The site on this KTSC domain-containing protein from Massilia sp. Root418 asks a binder to handle different kinds of chemistry side by side. One part is an acidic stretch of strand and loop with a tyrosine in its midst, and the other is a helix bearing both positive and negative charges and a phenylalanine. The effects described here are judged at the interface of computed structures, so neither structures nor outcomes are measured.

The target sequence is: MGMTKAVLTEAEDVYVDYDYEGVMFRCEAASRSIFRKFYGEAEHPLPIDHTNKLFNDALRFGERSSKEKYDSADCA

The starting antibody Fv, numbered sequentially along each chain, is: VH: EVQLVESGGGLVQPGGSLRLSCAASGFNVGVYGMHWVRQAPGKGLEWVAYIKPSRGKTSYADSVKGRFTISADTSKNTAYLQMNSLRAEDTAVYYCARGKRPGSEVMGYWGQGTLVTVSS VL: DIQMTQSPSSLSASVGDRVTITCRASQSIYYFLAWYQQKPGKAPKLLIYSADNLYSGVPSRFSGSRSGTDFTLTISSLQPEDFATYYCQQTYPYSGQYTFGQGTKVEIK

This is the structural model for those sequences.
Amino acid sequence: MGMTKAVLTEAEDVYVDYDYEGVMFRCEAASRSIFRKFYGEAEHPLPIDHTNKLFNDALRFGERSSKEKYDSADCA
Amino acid sequence: EVQLVESGGGLVQPGGSLRLSCAASGFNVGVYGMHWVRQAPGKGLEWVAYIKPSRGKTSYADSVKGRFTISADTSKNTAYLQMNSLRAEDTAVYYCARGKRPGSEVMGYWGQGTLVTVSS
Amino acid sequence: DIQMTQSPSSLSASVGDRVTITCRASQSIYYFLAWYQQKPGKAPKLLIYSADNLYSGVPSRFSGSRSGTDFTLTISSLQPEDFATYYCQQTYPYSGQYTFGQGTKVEIK
């Protein structure tokens, strides 16, 4: 069920949901940047590196998601 | 500050029922994973049940499946453990625990526990 | 089901000693393992998650490591306040269970 770093090469933004740790990632196609959003928080303004452990866990154990779920990620 | 306060423990006869409450303050139970963990006197920890209200997810240890039900009422900011068909081996201190951050399934914060004694 | 076998069941050590506690999973759980400390009469506290990540506020003398299905909690220099029982717990996302080991009691000589 896992994803690979191939998501970083797609033509459109890819959203990854790692429910187990309450975090989502947005892989921005235009910039090839990765952004992190913890549930209940705003997207962190600085991109993360593709070697980030939590991101790689999310690819391996998480699920592909959508912009709609990313924007509304489980908030209080 | 984050607080978890368990209540509803007490003495009950075998075959009886009891409902435990875990009243939360300082956070919203609707966006966290919540667990119940029990510890029989002088024994180790035993995970009992889990709920993630935002996902409608629940799971139970085999020892309690069919007898115990975990639930949450977000309007009262409280998680519950309904315990039916109680047995002597259910005697334990029952702790509720919250995920270490919203959504996380790893237990980062624990209440003080409430004692359940199942005895004739 | 995933079983967690913890060893030793108890140990005695002196202040300043390096203490090592081991936990073995019956099948691969990758690094989805947490360590907890419980003092008598108190609720457990999270020490380590994901095998080697130190939880916020936990002293740096605590560390965790993994080799395959074998997991280790290390206290580099035992302090008087570390007298407690330690539990490992598997938290593998696909298991549907959150199984604890049986515990290791650490006694201060």

This Fv is the first baseline. Its heavy chain covers the acidic stretch, with Lys52 and Arg55 at target Asp19, and Lys100 and Arg101 at target Glu21. Its light chain brings aromatic rings to target Asp57, Arg60 and Phe61 on the helix. Both chains touch target Tyr20.

What heavy Lys100Arg and Arg101Tyr do together, basically, is reduce predicted binding sharply. Both original CDR-H3 residues form salt bridges with target Glu21, and Arg101 also hydrogen-bonds to its backbone and lies against target Phe38. Tyrosine cannot supply that charge, a plausible cost, but the variant has no reliable pose in which to check.

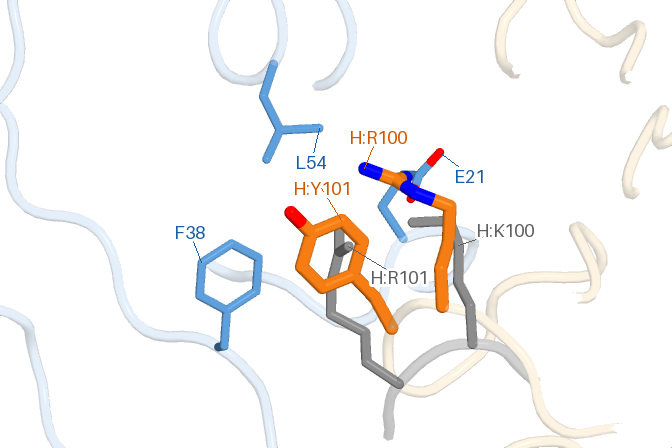
Heavy Lys100Arg and Arg101Tyr near target Glu21 and Phe38, with old side chains gray, new ones orange and target residues blue. Throughout, dashed lines are the polar contacts of just the one model drawn; only those that persist from model to model count as bonds in the text.

Carrying heavy Glu105Asp and light Tyr30Phe, the binder is expected to attach less firmly. Heavy Glu105, in CDR-H3, rests on target Tyr20 and shares a backbone hydrogen bond with it, while light Tyr30, in CDR-L1, covers target Arg60 and Phe61. Shortening the acid and removing a hydroxyl look conservative, yet the model cannot place this variant with confidence, and the cause stays open.

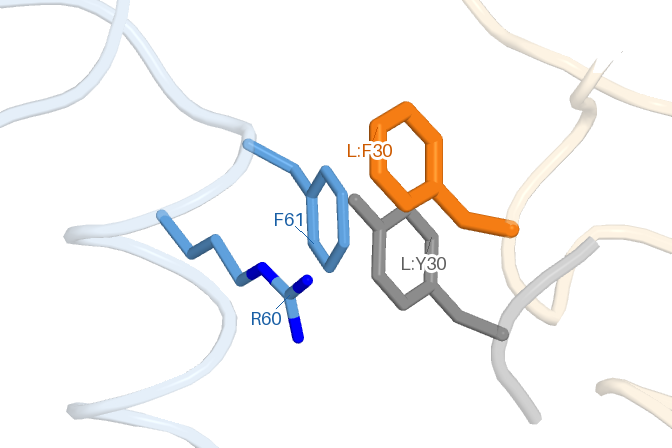
Light Tyr30Phe beside target Arg60 and Phe61.

With light Asn53Asp and Tyr94Arg, predicted binding improves greatly. In CDR-L2, Asn53 only grazes target Lys53, whereas aspartate, nearly the same shape but charged, forms a salt bridge with it. In CDR-L3, Arg94 still leans on target Phe61, though the tyrosine's hydrogen bond to that backbone is absent here. The new ion pair is the likelier explanation, but the substitutions arrive together, and both enter the baseline.

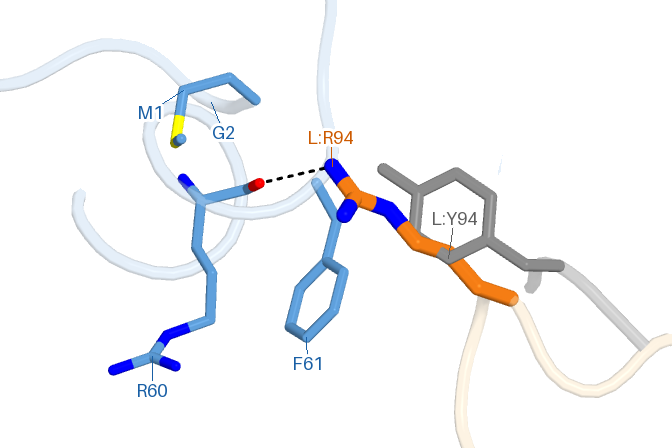
Light Tyr94Arg near target Arg60 and Phe61.

What light Tyr30Phe and Tyr31Leu do is reduce modelled binding. Tyr31 lies against target Lys53 and Asp57 and hydrogen-bonds to the aspartate; leucine touches Asp57 and Phe61 but has no polar group to offer. Phe30 settles on target Phe61, where the baseline's tyrosine just brushes Arg60, and light Thr91 loses its backbone hydrogen bond to target Tyr20. Leaving the Asp57 carboxylate against a hydrocarbon may be part of the penalty.

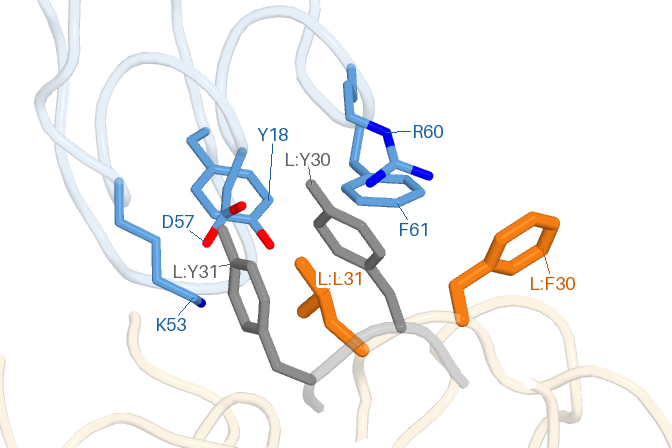
Light Tyr31Leu and Tyr30Phe near target Lys53, Asp57, Arg60 and Phe61.

Carrying light Tyr31His alone, the binder is predicted to attach more firmly, and this becomes the baseline. Histidine keeps the packing on target Lys53 and Asp57 and the hydrogen bond to Asp57. A smaller polar ring may fit better between these charges, though the contacts do not really explain the gain: elsewhere, heavy Arg101 even loses its salt bridge to target Glu21.

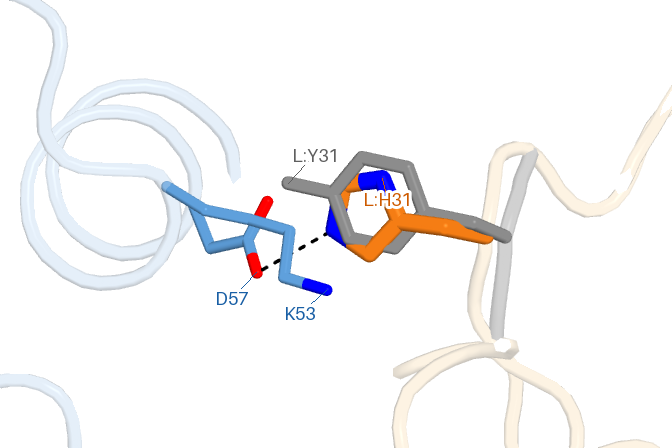
Light Tyr31His beside target Lys53 and Asp57.

With heavy Arg55Gln and light Tyr30Val, computed binding weakens. From CDR-H2, Arg55 forms salt bridges with target Asp17 and Asp19 and a hydrogen bond with Tyr39. Neutral glutamine merely touches Asp19, and heavy Lys52 loses its own salt bridge there. Valine, meanwhile, scarcely reaches target Arg60, which the tyrosine packs against. The acidic patch probably needs its countercharge, although either substitution could contribute.

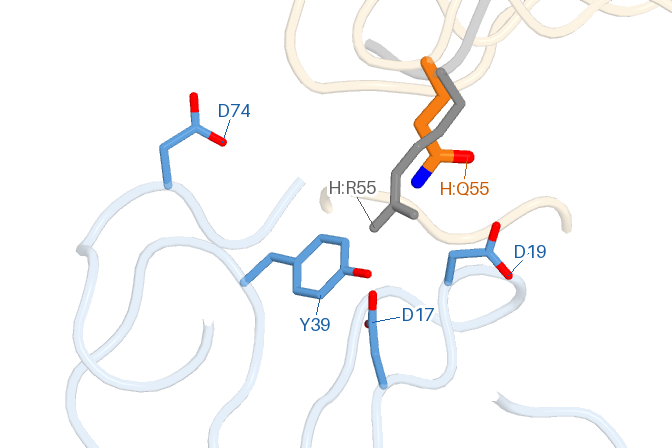
Heavy Arg55Gln near target Asp17, Asp19 and Tyr39.

What heavy Glu105His and light Tyr30Gly do, basically, is lower predicted binding. Glu105 sits close to target Asp19, so removing its charge should relieve some repulsion. However, histidine keeps only the packing on target Tyr20, without the backbone pairing, and glycine has no side chain to lay on target Arg60. Those losses seem to outweigh the relief and the new contacts that appear elsewhere.

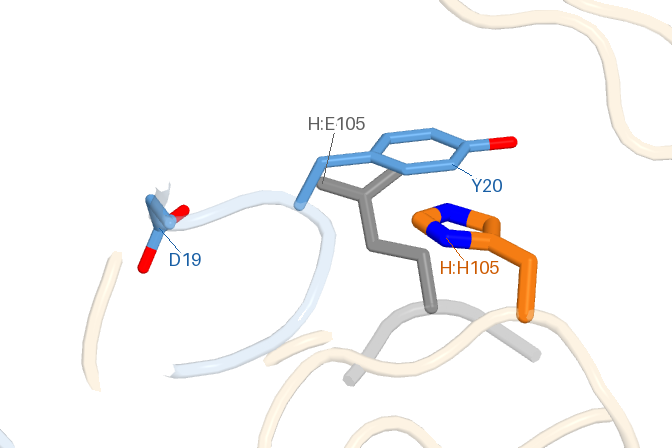
Heavy Glu105His beside target Asp19 and Tyr20.

Carrying heavy Arg101Gln and light Thr91Met, the binder is expected to hold on far less firmly. Glutamine stays against target Phe38 and hydrogen-bonds to the Glu21 backbone, but forfeits the salt bridge that Arg101 makes with target Glu41 in this baseline. In CDR-L3, Met91 retains the backbone hydrogen bond to target Tyr20 and adds packing, while light His31 loses its packing on target Lys53 and Asp57. Lost charge and a disturbed fit along the helix are both plausible causes.

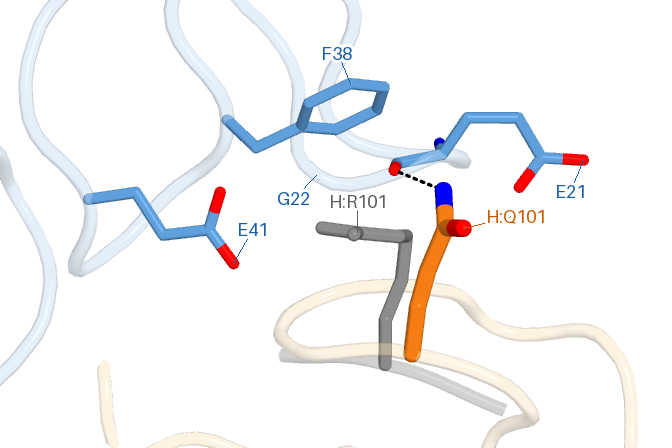
Heavy Arg101Gln near target Glu21, Phe38 and Glu41.

With heavy Glu105His and light Arg94Leu, modelled binding weakens. His105 rests on target Tyr20 and hydrogen-bonds to its backbone, but the original backbone-to-backbone pairing is gone, as is the salt bridge from heavy Lys100 to target Glu21. Arg94 in this baseline hydrogen-bonds to the backbone of target Phe61 and Gly62, whereas leucine only packs on Phe61. The end of the helix may favor a hydrogen-bond donor.

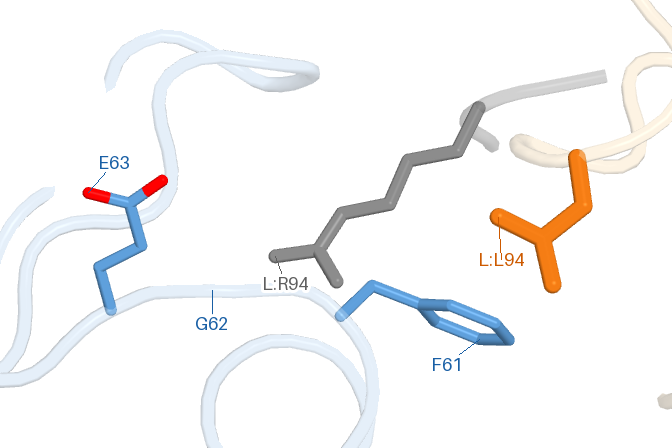
Light Arg94Leu near target Phe61 and Gly62.

What heavy Glu105Arg and light Arg94Tyr do is cut predicted binding severely. Reversing the charge near target Asp19 sounds attractive, but Arg105 forms no salt bridge and keeps just the packing on Tyr20. The restored tyrosine touches target Phe61 without arginine's hydrogen bonds, and heavy Lys52 lets go of the Asp19 backbone. The share owed to each substitution is unknown.

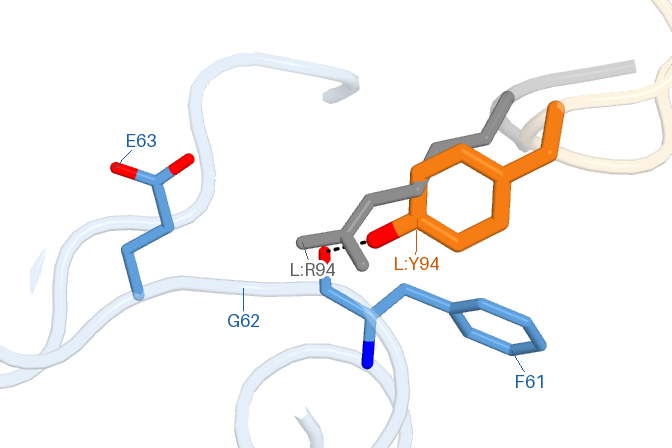
Light Arg94Tyr near target Phe61 and Gly62.

Carrying heavy Glu105Leu and light Tyr92Val, the binder attaches less firmly in the prediction. Leucine still touches target Tyr20, and valine, in CDR-L3, still touches target Phe61, though with less surface to offer than a ring. The backbone pairing with Tyr20 passes from heavy position 105 to Ser104, and light Thr91 loses its hydrogen bond to that tyrosine. This suggests that CDR-H3 shifts and upsets the fit where the chains meet.

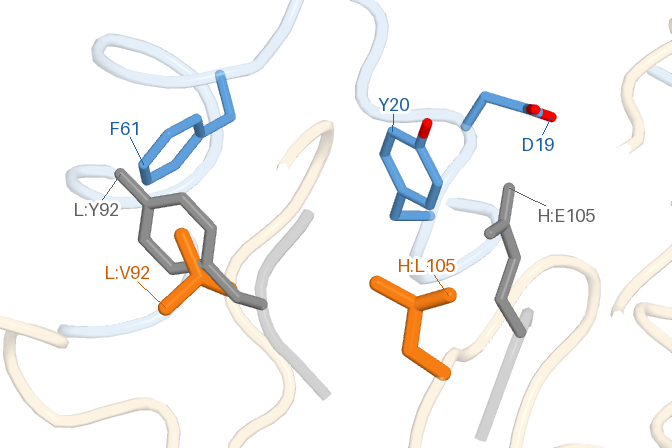
Heavy Glu105Leu and light Tyr92Val near target Asp19, Tyr20 and Phe61.

With light Asp53Tyr, computed binding weakens drastically. The ring packs against target Lys53 but cannot replace the salt bridge, and extra contacts with target Tyr20 elsewhere do not compensate. As a lone substitution, this is good evidence that aspartate matters here. Since neutral asparagine also belongs to a much weaker design, charge is the likely reason.

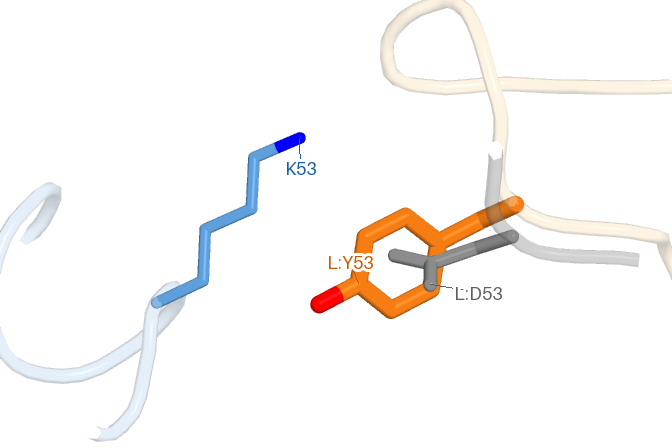
Light Asp53Tyr beside target Lys53.

What heavy Arg101His and Ser104Arg do, basically, is reduce expected binding by a wide margin. Mostly neutral histidine is a poor stand-in for an arginine paired with target Glu41, and a long side chain may not fit where little Ser104 hydrogen-bonds to target Glu21. Both ideas are conjecture, because no dependable pose emerges.

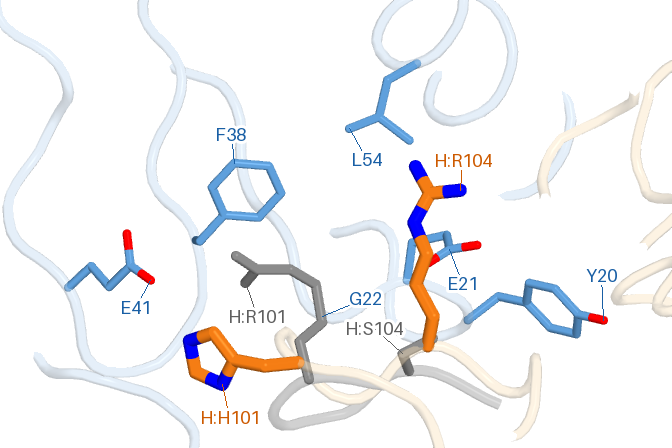
Heavy Ser104Arg and Arg101His, laid onto the earlier design's pose, near target Glu21, Phe38 and Glu41.

Carrying heavy Tyr32Asn and light Tyr30Leu, the binder is predicted to attach more firmly, and both join the baseline. Leucine packs on target Arg60 and Phe61, where the tyrosine in the preceding baseline reaches only Arg60. Heavy position 32, in CDR-H1, makes no lasting target contact before or after, yet heavy Arg101 regains its salt bridge and hydrogen bond with target Glu21. Better nonpolar fit, an indirect effect on CDR-H3, or both could be responsible.

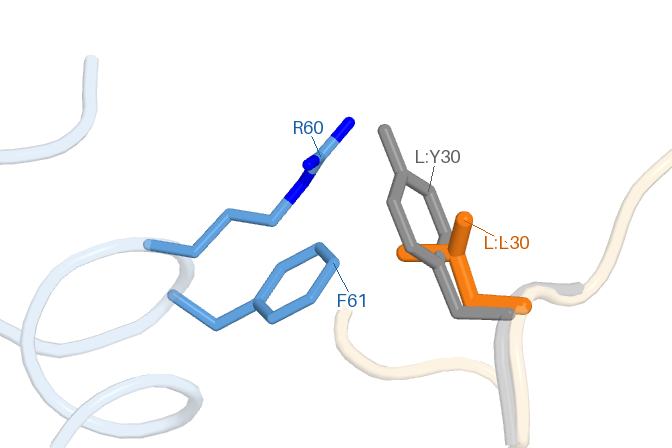
Light Tyr30Leu beside target Arg60 and Phe61.

With light Asp52Glu, predicted binding holds about steady, and the baseline stays. Asp52, in CDR-L2, forms a salt bridge with target Lys53, while the longer glutamate finds no consistent partner. Light Asp53 may be enough to satisfy that lysine, which would explain why the loss costs so little.

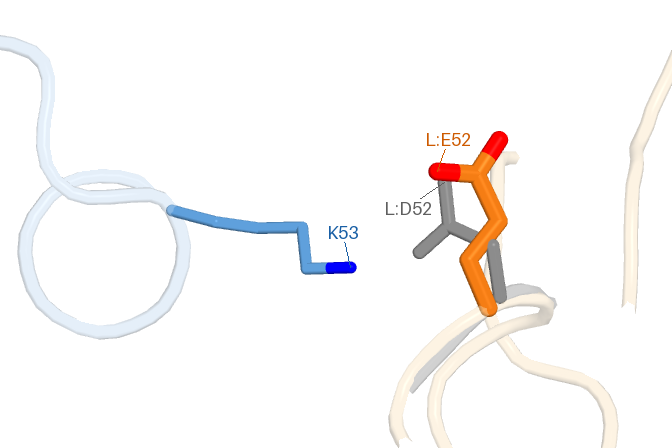
Light Asp52Glu beside target Lys53.

The best design therefore carries heavy Tyr32Asn and light Tyr30Leu, Tyr31His, Asn53Asp and Tyr94Arg. Its interface is modelled with confidence, and it is predicted to bind far better than the starting Fv.

Its sequence is: VH: EVQLVESGGGLVQPGGSLRLSCAASGFNVGVNGMHWVRQAPGKGLEWVAYIKPSRGKTSYADSVKGRFTISADTSKNTAYLQMNSLRAEDTAVYYCARGKRPGSEVMGYWGQGTLVTVSS VL: DIQMTQSPSSLSASVGDRVTITCRASQSILHFLAWYQQKPGKAPKLLIYSADDLYSGVPSRFSGSRSGTDFTLTISSLQPEDFATYYCQQTYPRSGQYTFGQGTKVEIK

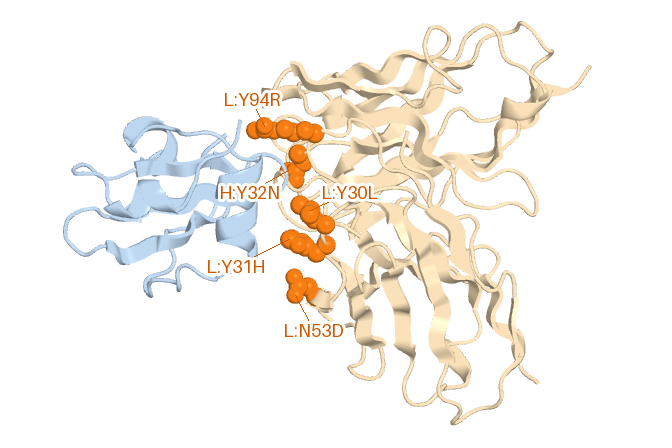
The final complex, with the target pale blue, the binder pale orange and side chains that differ from the start as orange spheres.

For this target, the predictions favor a binder that answers each charged patch with the opposite charge. On the heavy chain, that means Lys52 and Arg55 at the Asp17 and Asp19 patch of the target, and Lys100 and Arg101 at target Glu21, with small Ser104 alongside. Heavy Glu105, paired with the target Tyr20 backbone, is best kept despite the nearby like charge. Every variant altering heavy Arg55, Arg101 or Glu105 fares worse, though always with a second substitution present.

On the light chain, the clearest predicted preferences are aspartate at position 53, facing target Lys53, and histidine at 31, hydrogen-bonding to target Asp57; position 52 tolerates either acid. More tentatively, the models favor Leu30, Tyr92 and Arg94 around target Phe61, with the arginine reaching its backbone, and Thr91 at target Tyr20. They argue against stripping positive charge from the heavy loops, cutting light position 30 down to valine or glycine, and trading a salt bridge or hydrogen bond for packing alone.